The surface this binder covers is a stretch of beta sheet, with a helix on one side and a loop on the other. Leucine, isoleucine, valine and phenylalanine side chains lie there among charged and polar neighbors. The target is a RelE/ParE family toxin from a type II toxin-antitoxin system of Ignavibacteria.

Target sequence: MHKIEILASADKALKKINPKDRALIAGEINKLSKNPRPYGYKKLKGTKFYRIRIGNFRVIYQINNKKLLVLVVRIAHRKEVYKK

The starting design is a helical minibinder of 69 residues: SERARERFKSDFLTILVPAMRKGEDLESVVRSFLRRNPEYVSPEMADRLIELARKGNFNGIIDIVLEDD

Modelled complex:
Amino acid sequence: MHKIEILASADKALKKINPKDRALIAGEINKLSKNPRPYGYKKLKGTKFYRIRIGNFRVIYQINNKKLLVLVVRIAHRKEVYKK
Amino acid sequence: SERARERFKSDFLTILVPAMRKGEDLESVVRSFLRRNPEYVSPEMADRLIELARKGNFNGIIDIVLEDD
Repeated sequence: MHKIEILASADKALKKINPKDRALIAGEINKLSKNPRPYGYKKLKGTKFYRIRIGNFRVIYQINNKKLLVLVVRIAHRKEVYKK
Repeated sequence: SERARERFKSDFLTILVPAMRKGEDLESVVRSFLRRNPEYVSPEMADRLIELARKGNFNGIIDIVLEDD
């Protein structure tokens, strides 16, 4: 099983999300401990990052198999990515 | 090119994420990377990344680097 670590900046973003969506996102993140590549995952081409989506939110994370670690680096609403 | 953008993402994030975890000065890390790799981004994009780094805005940097991924 992989340990889950959430970068401070991602945790800060998660805490600004309404409680219902925050709980759903946290639940899906916790599932990465047993399966870091769940159904519907995407590997971000050319990087060591992966993405899962929960409703209109996305979670970007790394997998370190040597340390058995999933590092969550970004949690964002899809619309926040298009800010000019 | 697409391969150049992929190398940029890989190289930059390989340095940037550990720097964030260690609490290193984000502006210094970003400036050093862009100086060593001037071909990856336009001068305008470089200025945007440095400004975000100066503000400590890691999330903004990630959003630019991984644009719509």

It meets the target through its first helix, its fourth helix and its tail. Each step makes one mutation in the running best, the top-ranked binder up to that point. Every structure and every effect on binding described here is predicted by computation, not measured.

## Step 1: Tryptophan at 58

What happens on changing phenylalanine 58 to tryptophan, where the binder's fourth helix rests against target Leu7? The design ranks far worse than the start. It can no longer be placed on the target with confidence, so there are no new contacts to interpret. The double ring may be too bulky for the site.

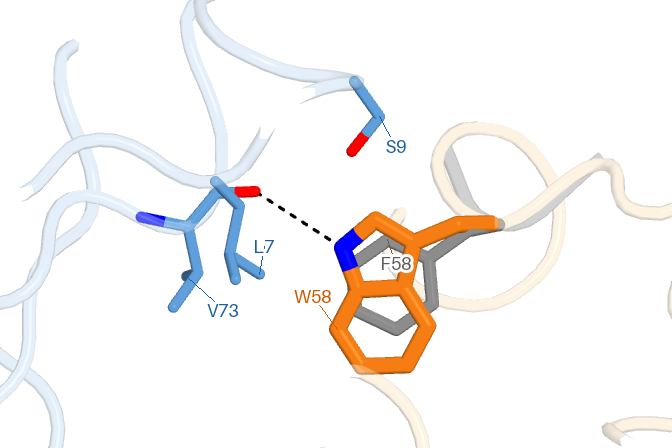
Phenylalanine 58 (gray) to tryptophan (orange), with target Leu7, Ser9 and Val73 in blue. The close-ups each come from a single predicted structure, whose polar contacts are dashed; the discussion ignores those that don't recur across predictions.

## Step 2: Asparagine at 69

The binder's last residue touches target Leu44 and uses its backbone to hydrogen bond with target Arg58. Does it matter if we change aspartate 69 to asparagine? The predicted effect is neutral, and the start remains the running best. Asn69 has no stable contact, while binder Leu13 gains target Thr47 and binder Leu66 gains target Phe49. The side chain's charge seems to contribute little.

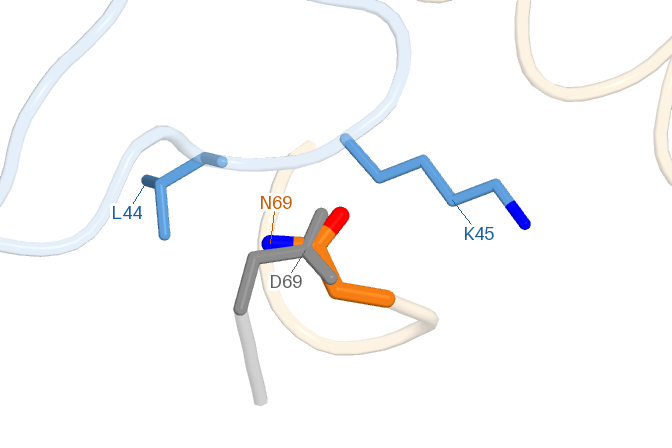
Aspartate 69 to asparagine near target Leu44 and Lys45, with the old binder laid onto the new pose.

## Step 3: Leucine at 58

Can a smaller hydrophobic group serve against target Leu7, with a mutation of phenylalanine 58 to leucine? This is predicted to weaken binding greatly, and no reliable arrangement of the complex emerges. Since both a larger and a smaller side chain fare badly, the shape of phenylalanine probably matters along with its greasiness.

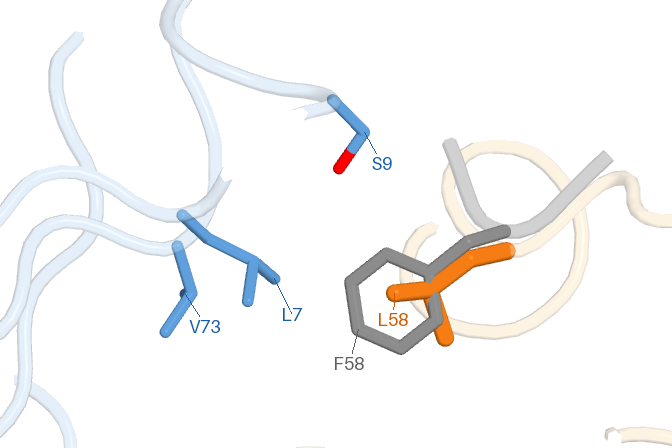
Phenylalanine 58 to leucine beside target Leu7, Ser9 and Val73.

## Step 4: Isoleucine at 21

In the binder's first helix, Arg21 forms a salt bridge with target Glu5 and lies against target Leu7 and Leu71. What comes of changing arginine 21 to isoleucine? The design ranks far worse, and its position on the target becomes uncertain. Arginine plausibly does two jobs, covering leucines with its long stem and pairing with glutamate at its tip. Isoleucine has neither that reach nor that charge.

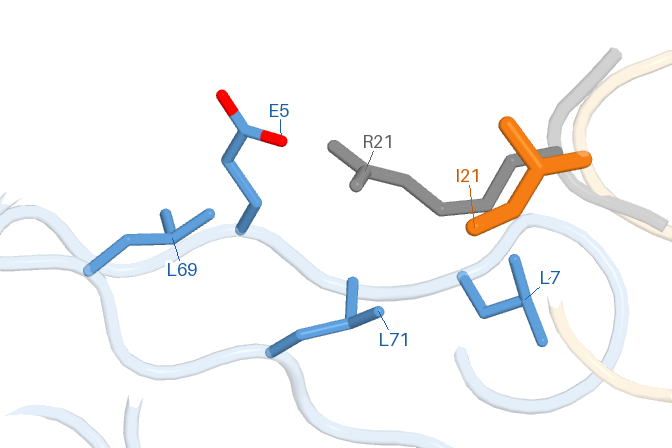
Arginine 21 to isoleucine with target Glu5, Leu7, Leu69 and Leu71.

## Step 5: Glutamate at 20

Next door, binder Met20 only grazes target Leu7 and Ser9. How does the design respond to changing methionine 20 to glutamate? The predicted effect is large and positive, and Glu20 is carried forward in the new running best. It makes a hydrogen bond to target Ser9. A carboxylate is a good partner for a serine hydroxyl, so the gain likely comes from giving a loosely engaged position a specific polar contact.

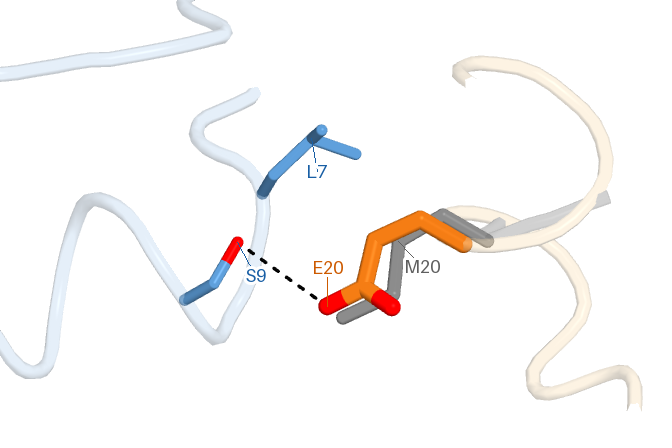
Methionine 20 to glutamate next to target Leu7 and Ser9.

## Step 6: Methionine at 59

Asn59, in the binder's fourth helix, hydrogen bonds to the backbone of target Ser9 and touches both that serine and target Arg74. What if we change asparagine 59 to methionine? The result ranks far worse than the running best, with no trustworthy model of the complex. Methionine has no side-chain amide, and losing the bond to the target's backbone is a likely cause.

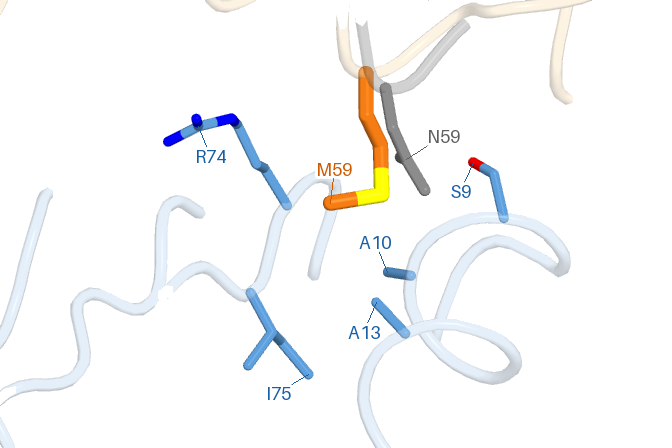
Asparagine 59 to methionine among target Ser9, Ala10, Ala13, Arg74 and Ile75.

## Step 7: Isoleucine at 13

Binder Leu13 sits in the first helix against target Phe49. Does rearranging the same atoms, leucine 13 to isoleucine, make a difference? It is predicted to weaken binding sharply. Ile13 still meets Phe49, though the distant binder Asp69 loses target Leu44. These contacts hardly explain so large a drop. Isoleucine branches closer to the backbone, which may alter how the helix sits.

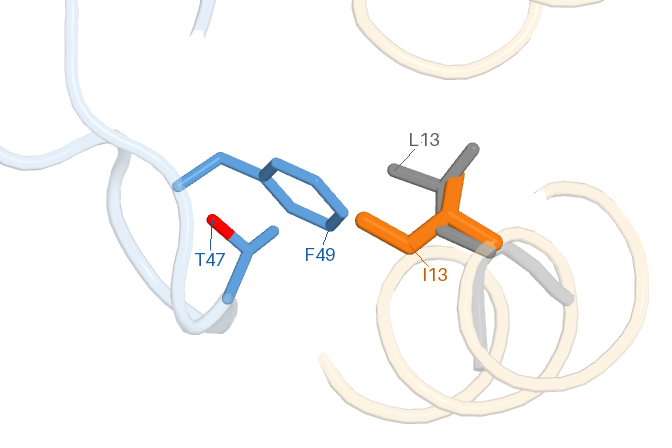
Leucine 13 to isoleucine with target Thr47 and Phe49.

## Step 8: Glutamine at 13

What about a polar side chain at that same contact with target Phe49, changing leucine 13 to glutamine? The design ranks worse, and leucine stays. Gln13 touches target Thr47, Lys48 and Phe49 and hydrogen bonds to the backbone of Lys48. Binder Ser10 also gains a bond between its backbone and that of target Gly46, and binder Ile62 reaches target Phe49 and Val73. The extra contacts may not repay the cost of taking an amide out of water.

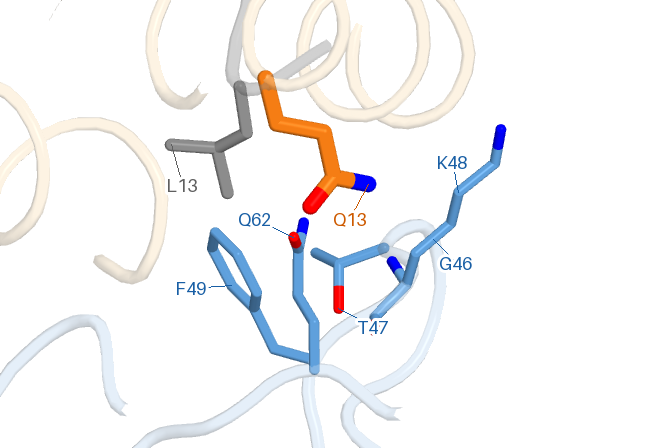
Leucine 13 to glutamine alongside target Gly46, Thr47, Lys48, Phe49 and Gln62.

## Step 9: Tryptophan at 58, with Glu20

In the running best, binder Phe58 touches both Leu7 and Val73 of the target. How does phenylalanine 58 to tryptophan fare in this setting? The predicted effect is again strongly negative. Trp58 lies against target Leu7 and Ser9 and hydrogen bonds to the backbone of Val73. Among other shifts, binder Asn59 gains a bond to target Arg74 but loses its hold on Ser9, suggesting that the larger ring displaces its neighbor.

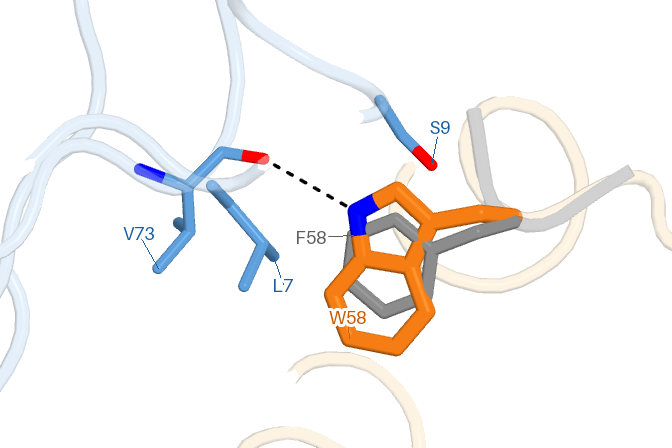
Phenylalanine 58 to tryptophan, shown with target Leu7, Ser9 and Val73.

## Step 10: Glutamate at 68

Asp68, in the binder's tail, has no lasting contact with the target. What does lengthening it, aspartate 68 to glutamate, do? The mutation is predicted to weaken binding. Glu68 finds no steady partner either, and binder Asp69 loses target Leu44. The effect may be indirect, through a shift of the tail.

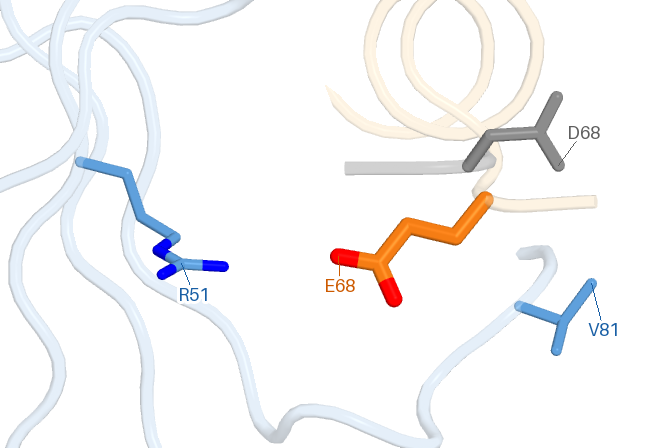
Aspartate 68 to glutamate with target Arg51 and Val81.

## Step 11: Glutamine at 69

Binder Asp69 now touches only target Leu44. What follows from changing aspartate 69 to glutamine? The design ranks better and becomes the running best, carrying both Glu20 and Gln69. Glutamine keeps Leu44, adds target Lys45 and hydrogen bonds to that lysine's backbone. Binder Leu13, Ile62 and Leu66 also gain target Thr47, Val73 and Phe49, respectively. The longer side chain probably ties the tail to the target's loop and helps the helices settle.

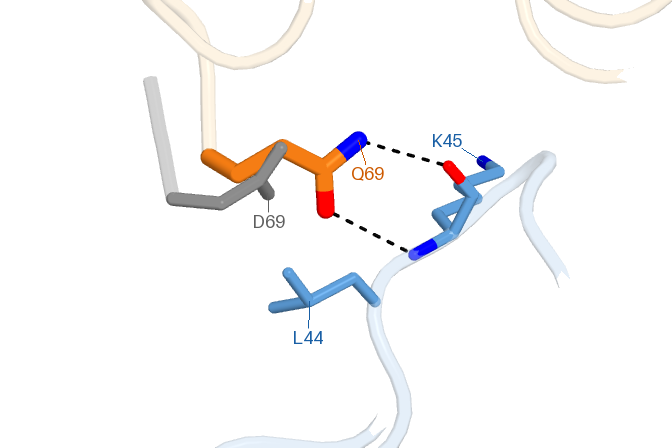
Aspartate 69 to glutamine beside target Leu44 and Lys45.

## Step 12: Lysine at 48

Arg48 lies in the binder's third helix and makes no stable target contact. Does changing arginine 48 to lysine register? The ranking is about the same, so arginine stays. The lysine also remains clear of the target, as one might expect when a positive residue replaces another away from the interface.

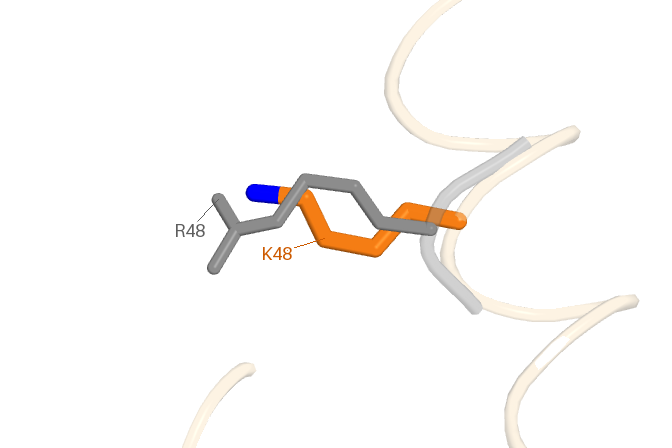
Arginine 48 to lysine, with no target residue near enough to draw.

## Step 13: Threonine at 58

Binder Phe58 now spans target Leu7, Ser9 and Val73. How does a small polar residue do there, with phenylalanine 58 to threonine? It ranks far worse. Thr58 only brushes Leu7 and Ser9. Binder Val17 and Glu20 pick up contacts nearby, but binder Asn59 loses its bond to target Ser9, and binder Lys9 and Leu13 leave target Thr47. Threonine seems too small to replace the ring.

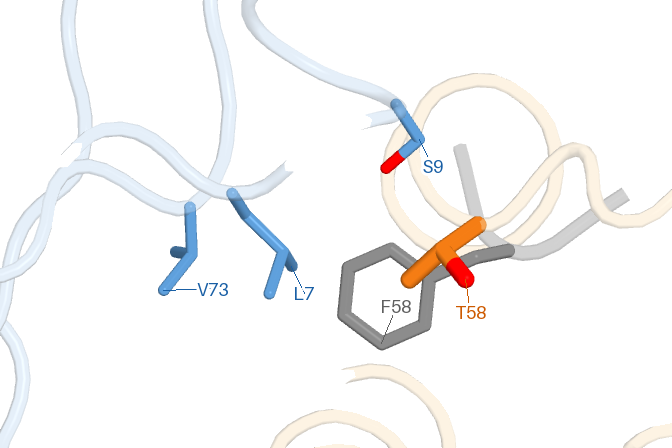
Phenylalanine 58 to threonine near target Leu7, Ser9 and Val73.

## Step 14: Isoleucine at 13, with Gln69

With Gln69 in place, binder Leu13 touches target Thr47 as well as Phe49. Does leucine 13 to isoleucine play out differently now? The predicted effect is once more large and negative. Ile13 keeps only Phe49, binder Lys9 loses target Thr47, and binder Phe58 and Ile62 both lose target Val73. This supports the idea that branching near the backbone disturbs the wider fit.

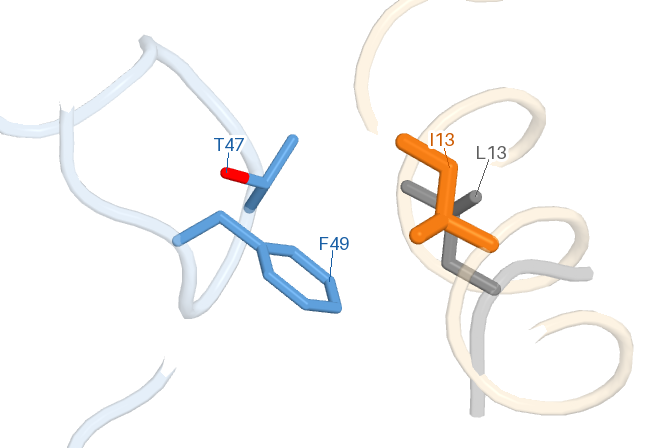
Leucine 13 to isoleucine next to target Thr47 and Phe49.

## Step 15: A shorter amide at 69

Binder Gln69 rests on target Leu44 and Lys45 and bonds to the latter's backbone. What happens with one carbon fewer, glutamine 69 to asparagine? Binding is predicted to weaken. Asn69 holds no steady contact, and binder Phe58 and Ile62 lose target Val73, although binder Asp63 gains a salt bridge to target Arg58. Both side chains end in an amide, so reach is the likely difference.

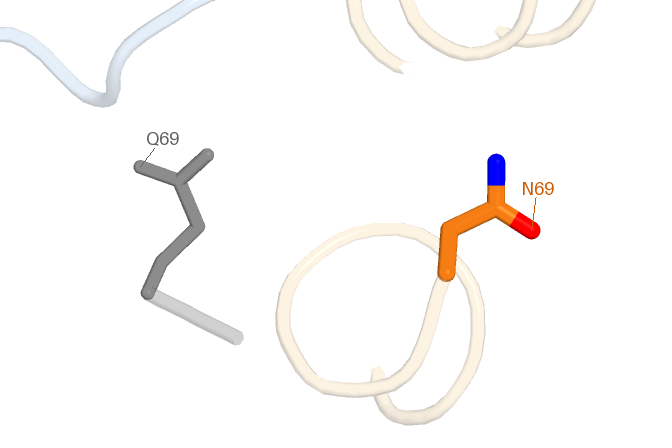
Glutamine 69 to asparagine, with the old binder laid onto the new pose and no target residue close enough to draw.

## Step 16: Alanine at 2

Near the start of the first helix, binder Glu2 forms a salt bridge with target Lys45. What is the effect of changing glutamate 2 to alanine? Predicted binding is essentially unchanged, and the running best keeps glutamate. Ala2 makes no lasting contact. The bridge may be dispensable because binder Glu6 pairs with the same lysine.

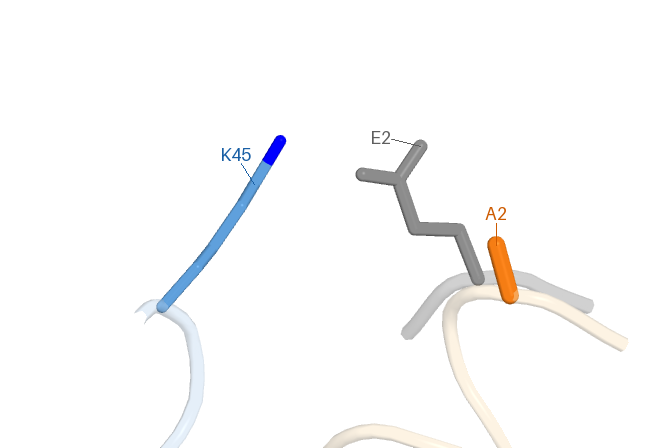
Glutamate 2 to alanine with target Lys45.

## Step 17: Asparagine at 63

Another salt bridge joins Asp63, in the binder's fourth helix, to target Arg74. What if we remove the charge, changing aspartate 63 to asparagine? The design ranks far worse. Asn63 still hydrogen bonds to Arg74, but binder Phe58 and Asn59 both lose target Ser9. The full charge pair probably helps position this helix in a way that a neutral bond cannot.

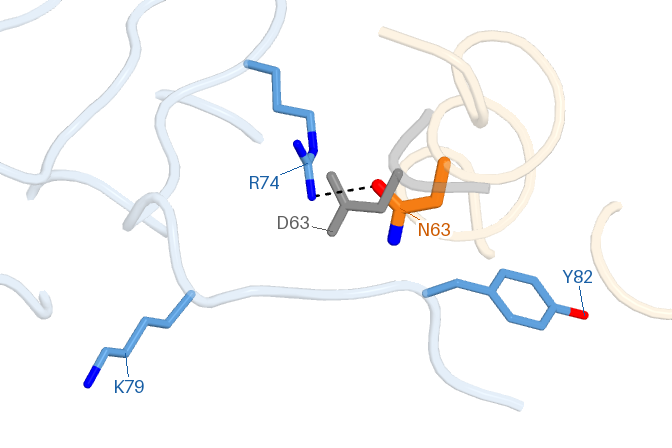
Aspartate 63 to asparagine among target Arg74, Lys79 and Tyr82.

## Step 18: Tyrosine at 62

Binder Ile62 lies against target Val73 and Arg74. How does an aromatic ring suit this spot, with isoleucine 62 to tyrosine? It is predicted to weaken binding greatly. Tyr62 touches the same two residues, and binder Glu20 gains contacts with target Leu7 and Ser9. However, binder Phe58 loses target Leu7, binder Leu13 loses target Thr47, and binder Glu6 loses its salt bridge to target Lys45. The added bulk may tilt the binder.

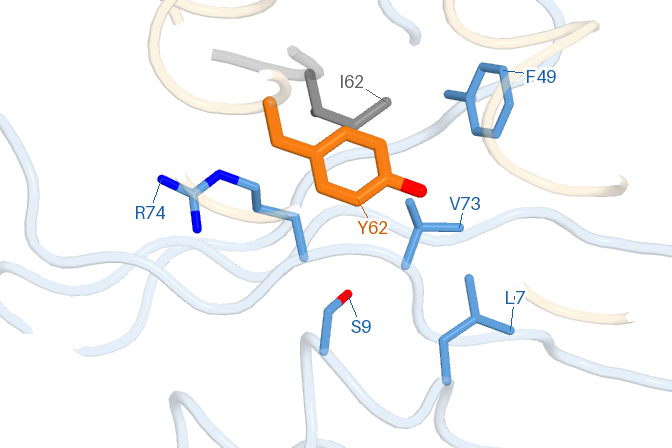
Isoleucine 62 to tyrosine with target Leu7, Ser9, Phe49, Val73 and Arg74.

## Step 19: Alanine at 66

One turn along the fourth helix, binder Leu66 contacts target Leu44, Phe49 and Ile60. What does trimming leucine 66 to alanine do? The predicted effect is strongly negative. Ala66 scarcely reaches Leu44 and Ile60, binder Phe58 and Ile62 lose target Val73, and Phe58 also leaves target Ser9. A lone methyl group likely leaves this hydrophobic patch poorly covered.

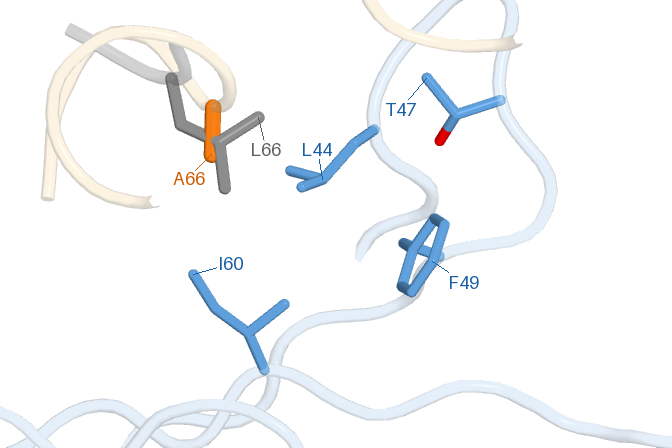
Leucine 66 to alanine beside target Leu44, Thr47, Phe49 and Ile60.

## What the predictions favor

The best design overall carries two mutations, methionine 20 to glutamate and aspartate 69 to glutamine. It ranks far better than the start, and its interface is predicted with confidence.

Final sequence: SERARERFKSDFLTILVPAERKGEDLESVVRSFLRRNPEYVSPEMADRLIELARKGNFNGIIDIVLEDQ

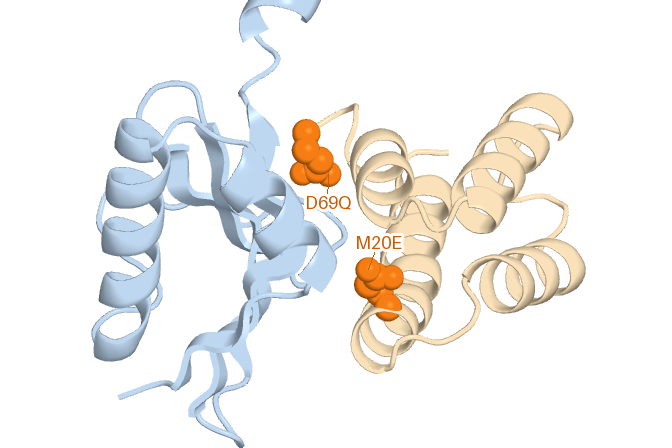
The whole final complex, with the target in pale blue, the binder in pale orange and the side chains that differ from the start as orange spheres.

The predictions favor a closely fitted hydrophobic center. On the binder, that means phenylalanine at 58 over target Leu7 and Val73, leucine at 13 against target Phe49, isoleucine at 62 on target Val73 and Arg74, and leucine at 66 on target Leu44, Phe49 and Ile60. Every replacement tried at these positions ranks worse, even when it adds contacts. Binder Val17 also belongs to this center but is untested.

Around it, they favor polar side chains with the charge and length to meet a particular partner. Binder Glu20 and Asn59 hydrogen bond to target Ser9, binder Arg21 pairs with target Glu5, binder Asp63 pairs with target Arg74, and binder Gln69 reaches the backbone of target Lys45. Binder positions 2 and 48 each tolerate the one mutation tried.

For predicted binding, the things to avoid in the binder are larger rings at 58 or 62, smaller side chains at 58 or 66, and isoleucine or glutamine at 13. The same goes for hydrophobic replacements at 21 or 59, losing the charge at 63, lengthening Asp68 and shortening Gln69.